An aspartate on one of the target's helices stood out in the binding site, because an arginine and a tyrosine from separate loops of the starting nanobody converged on it. The target was a winged helix domain-containing protein from an unclassified Vibrio, and the sequence used may be only one domain of it.

Target sequence: DIVAPEPLWNAEEVCNHLASQGEIYKVSGLKALYHEVEANVAYINGEVIRVDENDSALLTSLCNEPVITSEQTVSPSGIALITDLVNKGYWFIEE

Starting nanobody (VHH) sequence: QVQLVESGGGLVQAGGSLRLSCAASGSTISNNIMGWYRQAPGKERELVAAIMRRGFVKYADSVKGRFTISRDNAKNTVYLQMNSLKPEDTAVYYCNFVKVESSPGYFEYYDYWGKGTPVTVSS

Computed backbone of the complex, before any changes:
């Protein structure tokens, strides 16, 4: 089930969580499909997500891995995307 | 097309101050994420400061207490006030603008970068 967090996370909290080696988990069964030709496009829970080409690796990780960590270079736009995904309930942060 | 023009860099003595400006055109900066990054020779580009959509700010640990990011929506400009400068702050400073577009079923997240303004802090 997809449930938005209450209260919503802000980008600073997400950034700090990742910086402290925290993990962010994809909700079980959520569909995330990247575009095989355009590496900066994905379909996440039926929504089209287009990112800066510098964030293509993040998008690939969102589709292929069950967890996001700080191991990737996370741009300012990448943090904005991750924050929005958490607030939509597609990914979650454990307490 | 978003264009970002940095200014205010230069040579300054350790302990001194500089104020960097980044004027944006082609989009308004209100409710968007803006930030400053820097790259020293031989090092990777790193975050210095960012101001988030709802006014939250993030600073690199190395600059907390010395640098302040701010924006002036009327001038479509973001600033970085750099106080108590150290030689370790020597780098090219780049302005960043995150454009987030959202409509039903479609979302875009783009970065725009300036060309950079060099800052040298001498002993």
């Amino acid at each position: 089930d997809i449930v938005a967090p209450e209260p919503l996370w802000n980008a600073e909290e997400v950034c700090n969580h990742l910086a402290s080696q925290g993990e962010i988990y994809k909700v079980s069964g959520l569909k995330a499909l990247y575009h095989e030709v355009e590496a900066n496009v994905a379909y996440i829970n039926g929504e089209v997500i287009r990112v800066d080409e510098n964030d293509s690796a993040l998008l690939t990780s969102l589709c292929n891995e069950p967890v996001i960590t700080s191991e990737q270079t996370v741009s300012p736009s990448g943090i904005a995307l991750i924050t929005d995904l958490v607030n939509k309930g597609y990914w979650f942060i454990e307490e | 097309q978003v264009q970002l023009v940095e200014s205010g860099g230069g040579l300054v003595q350790a302990g001194g101050s500089l104020r960097l400006s980044c004027a944006a055109s082609g989009s308004t900066i209100s409710n968007n994420i803006m930030g400053w990054y820097r790259q020293a020779p031989g090092k990777e580009r790193e975050l210095v400061a960012a101001i988030m959509r709802r006014g939250f700010v993030k600073y690199a640990d190395s600059v907390k207490g010395r640098f302040t990011i701010s924006r002036d929506n009327a001038k479509n400009t973001v600033y970085l006030q750099m106080n108590s400068l150290k030689p370790e702050d020597t780098a090219v400073y780049y302005c960043n603008f995150v454009k987030v577009e959202s409509s039903p079923g479609y979302f875009e997240y783009y970065d725009y970068w300036g060309k950079g303004t060099p800052v040298t802090v001498s002993s």

All structures and outcomes here were computed rather than measured, with a model's score for the interface serving as the prediction of binding. Residues are numbered sequentially along each chain, not by an antibody scheme.

That aspartate was Asp84, and its binder partners were Arg53 of CDR2 and Tyr109 of CDR3. CDR3 also paired, backbone to backbone, with the target strand that runs from Glu47 to Val51. The starting design served as the first lead.

The first mutant changed the binder's Val98 to Tyr, near the base of CDR3, and was far inferior by the score. Valine had rested against the target's Pro76 and Ser77, at the start of a helix. With tyrosine, the binder could not be placed reliably, so its new contacts were unknown. The ring may have been too large for the space.

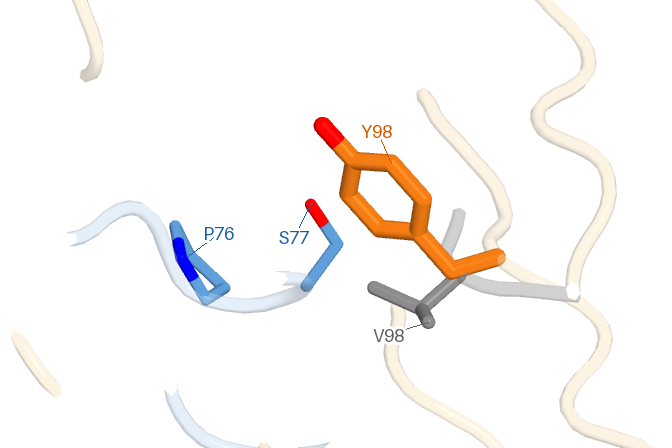
Val98 to Tyr beside the target's Pro76 and Ser77, with the old side chain in gray, the new one in orange and target residues in blue. Each close-up shows one of several predicted models, with close polar atoms joined by dashes; the description keeps to bonds found in a majority of the models.

Changing Tyr110 to Arg in CDR3 gave a mutant superior to the starting design. Tyrosine had lain against the target's Asp52, whereas arginine found no lasting partner. Elsewhere, the binder's Phe56 gained contact with the target's Ala11, and the binder's Asp111 no longer sat near the like charge of the target's Asp55. A positive charge plausibly suited this acidic loop even without a salt bridge. This mutant became the current lead.

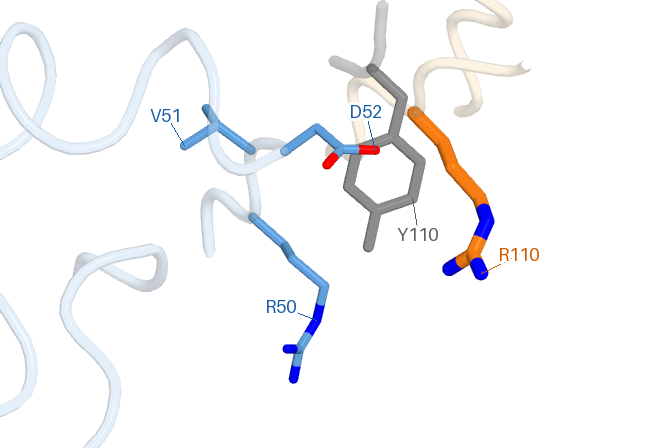
Tyr110 to Arg, shown with the target's Arg50, Val51 and Asp52.

The substitution of Tyr109 to Lys, next door in CDR3, proved far inferior to the current lead. Tyrosine had bridged two parts of the target: its backbone bonded to Arg50 and Asp52, while its side chain covered Ala80 and Leu81 and hydrogen-bonded to Asp84. No dependable arrangement emerged for the mutant. Lysine could in principle pair with an aspartate, but its flexible chain was probably a poor replacement for a ring lying on a helix.

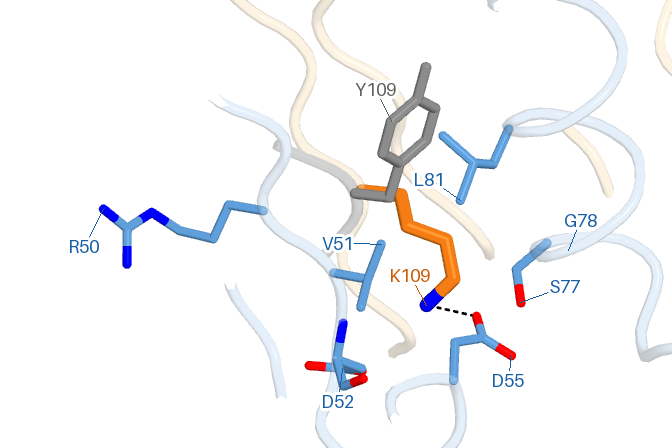
Tyr109 to Lys among target residues including Arg50, Asp52, Asp55 and Leu81.

In CDR2, Arg53 to Pro was inferior by the score. Arginine had formed a salt bridge with the target's Asp84, and proline made no persistent contact in its place. The binder's Phe56 also drew away from the target's Ala11. Loss of the charge pair was the simplest explanation, although proline may also have constrained the loop.

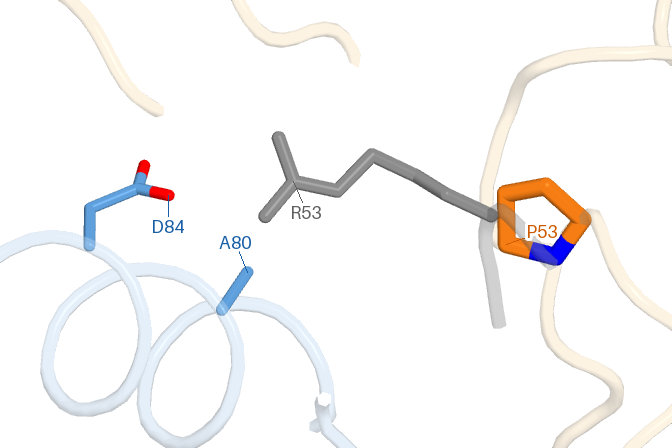
Arg53 to Pro, with the target's Ala80 and Asp84.

A mutant carrying Phe107 to Leu in CDR3 came out superior and became the current lead. Both residues made backbone hydrogen bonds with the target's Val48 and Arg50 and touched Ile49, but leucine leaned on Asp84 where phenylalanine had reached Lys88. The binder's Lys58 now met the target's Ile79, and its Tyr109 gained a hydrogen bond to the backbone of the target's Ala80. The benefit may have come from this resettling as much as from leucine itself.

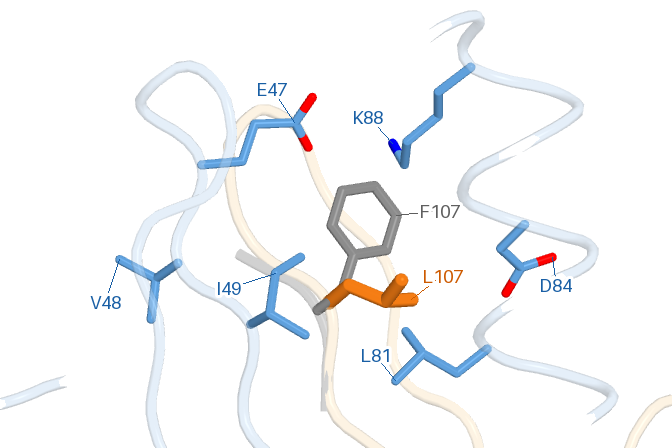
Phe107 to Leu amid the target's Val48, Ile49, Asp84 and Lys88.

Tyr109 to Lys was then tried in this new background, where it was far inferior by the score. The tyrosine had been lying on the target's Ala80 and Leu81 and hydrogen-bonding to Asp84 and the Ala80 backbone. Once more, the lysine mutant had no trustworthy placement. The repetition suggested that the ring and its hydroxyl mattered whether phenylalanine or leucine occupied binder position 107.

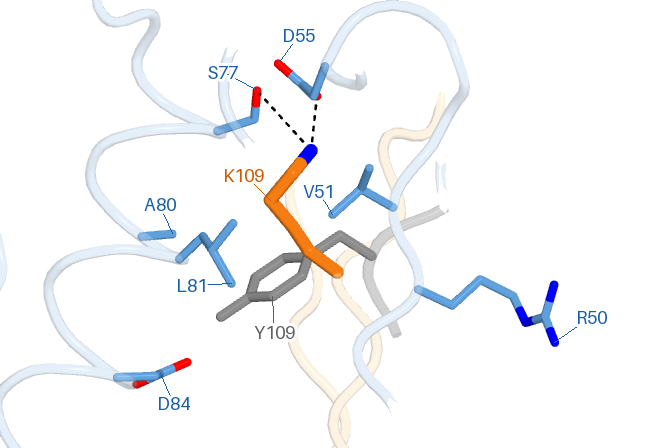
Tyr109 to Lys, drawn with the target's Arg50, Ala80, Leu81 and Asp84.

With Leu107 to Trp, the design was superior to the current lead and replaced it. Tryptophan kept leucine's backbone pairing and its contacts with the target's Ile49 and Asp84. It also reached Glu47, Leu81, Leu85, Lys88 and Tyr90, and hydrogen-bonded to Glu47. The broad indole, which carries a hydrogen-bond donor, apparently suited a groove between strand and helix that has both hydrophobic and charged walls. The binder's Tyr109 meanwhile gave up its bond to the backbone of the target's Ala80.

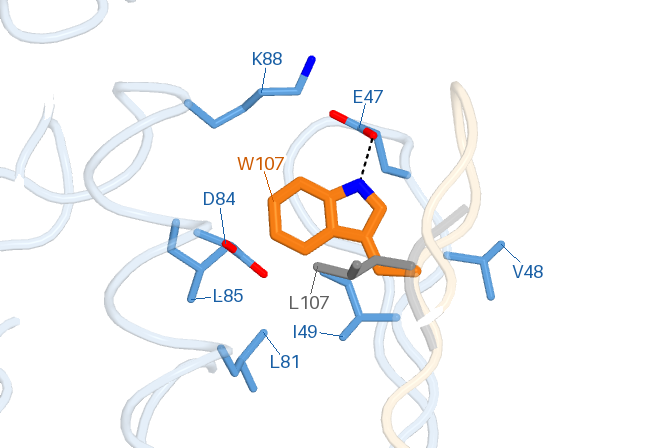
Leu107 to Trp among the target's Glu47, Ile49, Leu81, Asp84, Leu85 and Lys88.

Reversing a CDR2 charge, Arg53 to Asp, produced an inferior mutant. The salt bridge to the target's Asp84 disappeared, and the new aspartate held on to nothing. The binder's Trp107 also lost its packing against the target's Glu47 and Tyr90. As with proline, the missing positive partner for Asp84 was the likely cause.

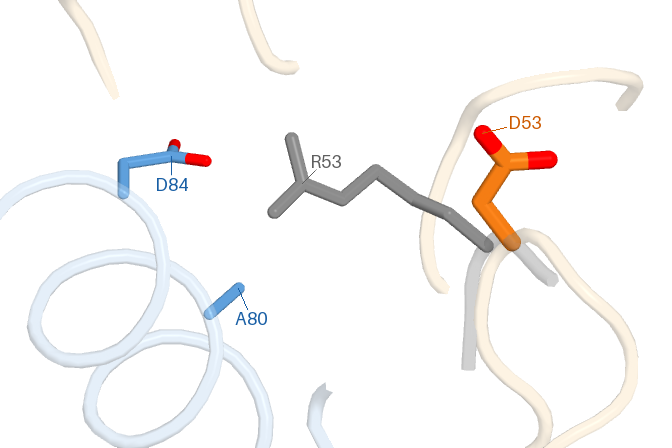
Arg53 to Asp, shown with the target's Ala80 and Asp84.

The CDR3 substitution Trp107 to Gly was inferior by the score. Glycine preserved the backbone hydrogen bonds to the target's Val48 and Arg50, but all the packing in the groove vanished, as did the indole's bond to Glu47. This comparison separated the residue's two roles and implied that the side chain contributed something beyond strand pairing.

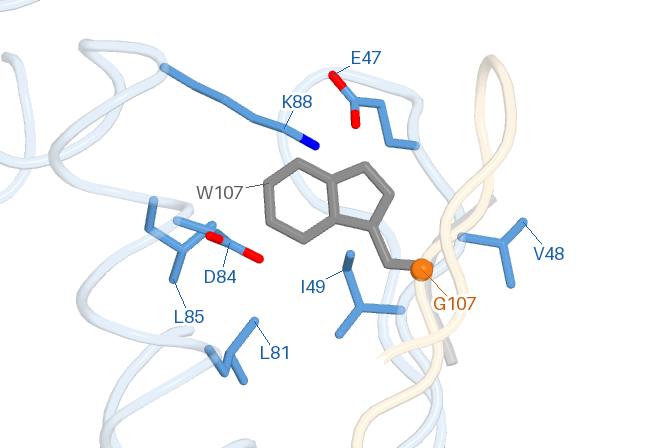
Trp107 to Gly, with the target's Glu47, Val48, Ile49, Leu85 and Lys88.

Phe56 to Tyr, in CDR2, left the score about level. Either ring lay across Ala11, Glu12 and Cys15, on a helix near the target's amino terminus, and the added hydroxyl found no bonding partner. New contacts from the binder's Met52 to the target's Ala11, and from its Arg53 to the target's Ala80 backbone, brought no evident benefit. The current lead kept phenylalanine.

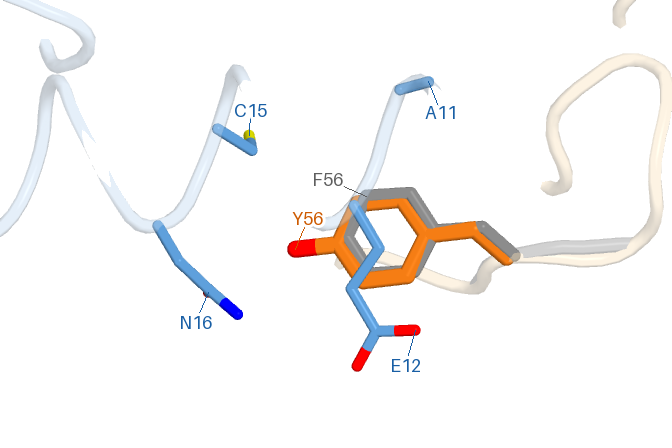
Phe56 to Tyr beside the target's Ala11, Glu12, Cys15 and Asn16.

The next mutant, Ala50 to Val in CDR2, was roughly equivalent to the current lead. Alanine and valine both touched the target's Pro76. There seemed to be room for a slightly larger hydrophobic group but nothing new for it to reach, and the substitution was not carried forward.

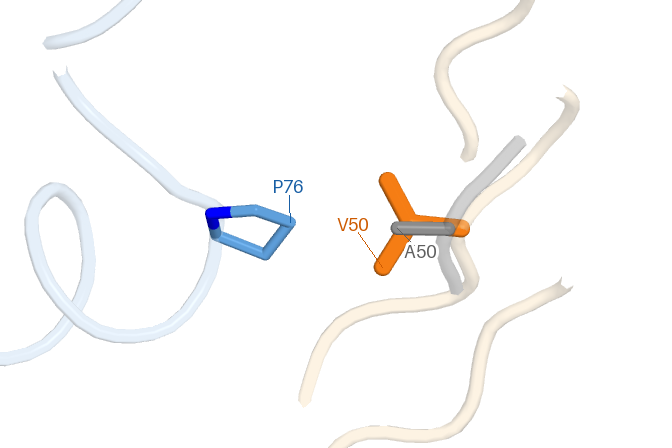
Ala50 to Val next to the target's Pro76.

Changing the binder's Phe56 to Gly made the design far inferior. Where the ring had covered the target's Ala11, Glu12 and Cys15, glycine only grazed Glu12. The binder's Met52 picked up contact with Ala11 without making good the loss. Together with the tolerance of tyrosine, this suggested that the helix face favored an aromatic cover.

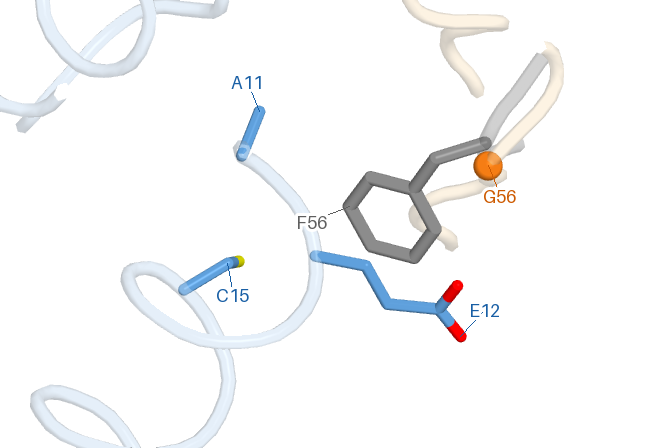
Phe56 to Gly, drawn with the target's Ala11, Glu12 and Cys15.

Gly105 to His, in CDR3, made no appreciable difference to the score and was not retained. Histidine kept the backbone pairing with the target's Val48 but lost glycine's backbone hydrogen bond to Glu47, while the binder's Tyr106 gained packing against the target's Arg50. This position appeared to work mainly through its main chain.

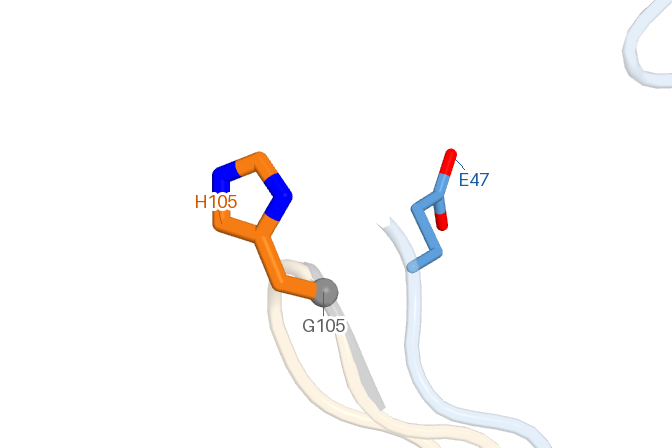
Gly105 to His near the target's Glu47.

By the score, Arg53 to Leu in CDR2 was far inferior to the current lead. Leucine could not replace the salt bridge with the target's Asp84 and settled against no other target residue, and the binder's Trp107 lost touch with the target's Tyr90. Proline, aspartate and leucine had thus all removed the same charge pair at a cost. The contacts did not explain why leucine cost the most.

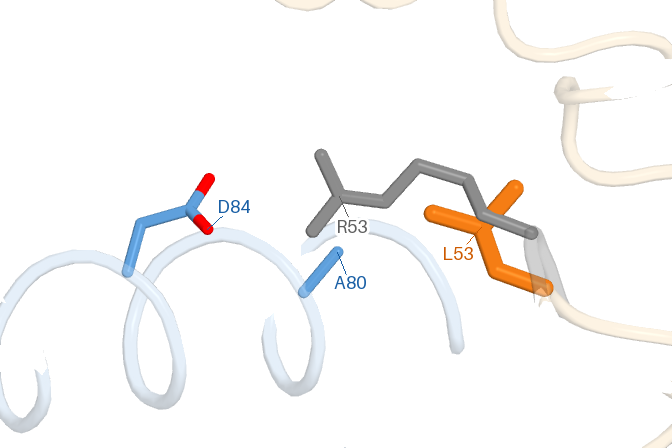
Arg53 to Leu, with the target's Ala80 and Asp84.

Toward the end of CDR3, Asp111 to Tyr scored on a par with the current lead. Aspartate had pressed against the target's Asp52, bringing negative charges together. Tyrosine removed that repulsion, bonded to Asp52 through its backbone, hydrogen-bonded to Ser75 and Ser77, and lay against Asp52, Asn54 and Ser77. These additions brought no net gain, perhaps because fitting a bulky ring into this polar site had its own cost. Aspartate stayed in the current lead.

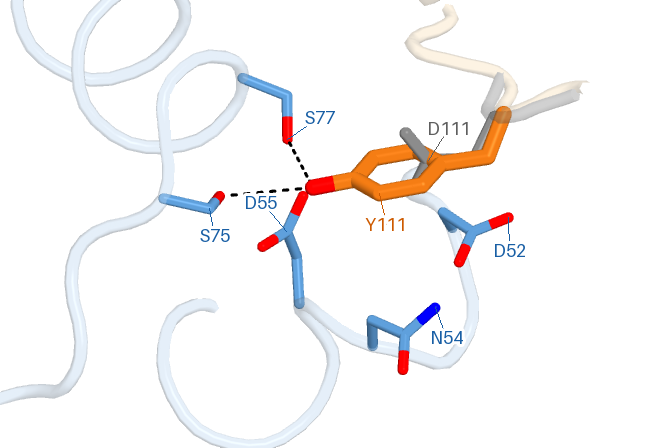
Asp111 to Tyr among the target's Asp52, Asn54, Asp55, Ser75 and Ser77.

The mutant with Phe56 to Lys in CDR2 was far inferior by the score. Lysine formed a salt bridge with the target's Glu12 but surrendered the ring's packing on Ala11, Glu12 and Cys15. The binder also shifted, so that its Ile33, Leu47 and Ala50 left the target's Pro76 and its Tyr37 moved in. A charge pair was apparently no substitute for the aromatic surface that phenylalanine and tyrosine both supplied.

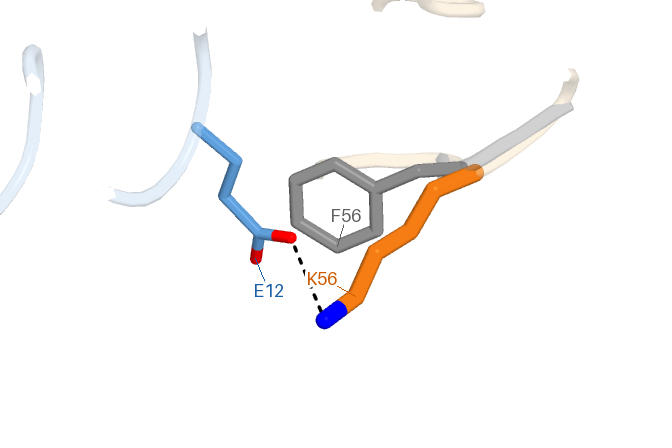
Phe56 to Lys beside the target's Glu12, with the old binder superimposed on the new pose.

Asp111 to Asn, in CDR3, was superior by the score and gave a new current lead. Asparagine is close to aspartate in size but uncharged, and its amide can donate hydrogen bonds. In place of the repulsion with the target's Asp52, it bonded to that residue through both side chain and backbone, hydrogen-bonded to Ser77 and touched Asn54. The binder's Tyr109 lost its own backbone bond to Asp52. Since tyrosine at position 111 had also removed the charge without benefit, the compact amide's fit probably mattered as well as its neutrality.

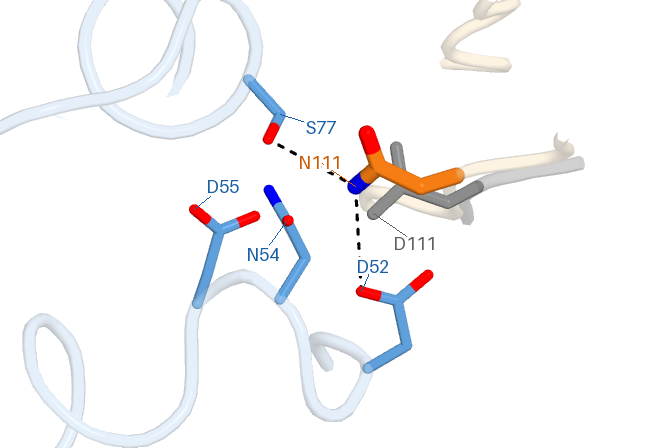
Asp111 to Asn, shown with the target's Asp52, Asn54, Asp55 and Ser77.

At the base of CDR3, Val98 to His yielded a far inferior mutant. Histidine touched the target's Ser77 just as valine had, but contacts changed farther along the loop. The binder's Tyr109 gained contact with the target's Val51 and regained its backbone bond to Asp52, while the binder's Trp107 lost packing against Glu47, Leu81 and Tyr90 in the groove. Given the earlier result with tyrosine, a ring at position 98 probably disturbed the seating of CDR3.

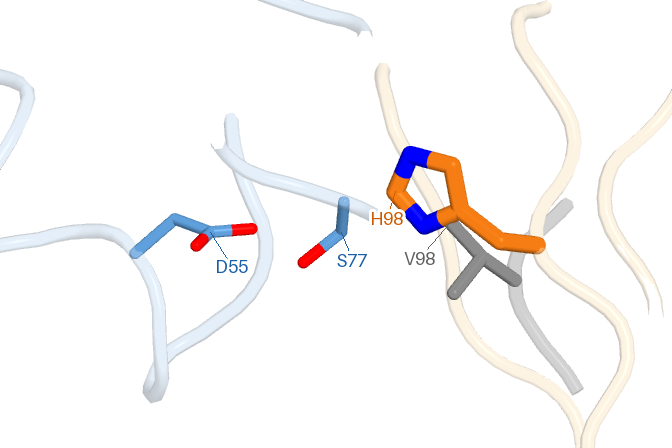
Val98 to His, with the target's Asp55 and Ser77.

The best design overall was therefore the Asp111 to Asn mutant, which also carried Tyr110 to Arg and, by way of leucine, Phe107 to Trp. It was far superior to the starting nanobody by the score, and its interface was predicted with confidence.

Final sequence: QVQLVESGGGLVQAGGSLRLSCAASGSTISNNIMGWYRQAPGKERELVAAIMRRGFVKYADSVKGRFTISRDNAKNTVYLQMNSLKPEDTAVYYCNFVKVESSPGYWEYRNYWGKGTPVTVSS

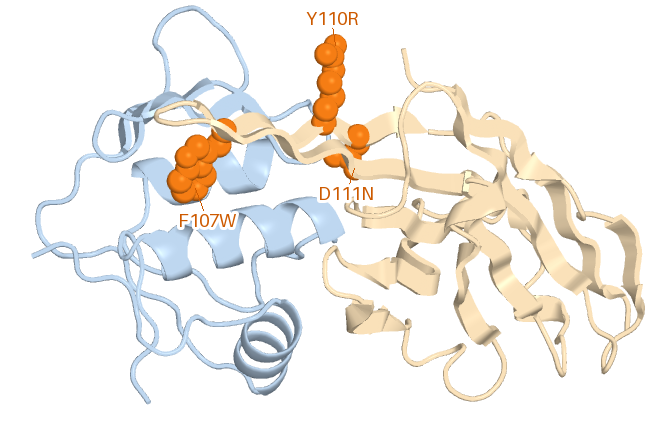
The whole final complex, with the target in pale blue, the binder in pale orange and the side chains that differ from the start as orange spheres.

For this target, the predictions favored a CDR3 that paired its backbone with the target's Val48 and Arg50 and laid aromatic side chains against the adjacent helix. Tryptophan was the best residue tried at binder position 107, where it filled the groove, while Tyr109 covered the target's Ala80 and Leu81 and bonded to Asp84. In CDR2, they favored Arg53 as a charged partner for that aspartate, and phenylalanine or tyrosine at position 56 over the target's Ala11, Glu12 and Cys15. Near the target's acidic Asp52 loop, they preferred arginine at binder position 110 and a small, neutral amide at 111.

Valine at binder position 50 and histidine at 105 were tolerated without gain. The predictions disfavored rings in place of Val98, loss of the positive charge at 53, glycine at 56 or 107, and lysine in place of the ring at 56 or 109, even with an acidic target residue close by.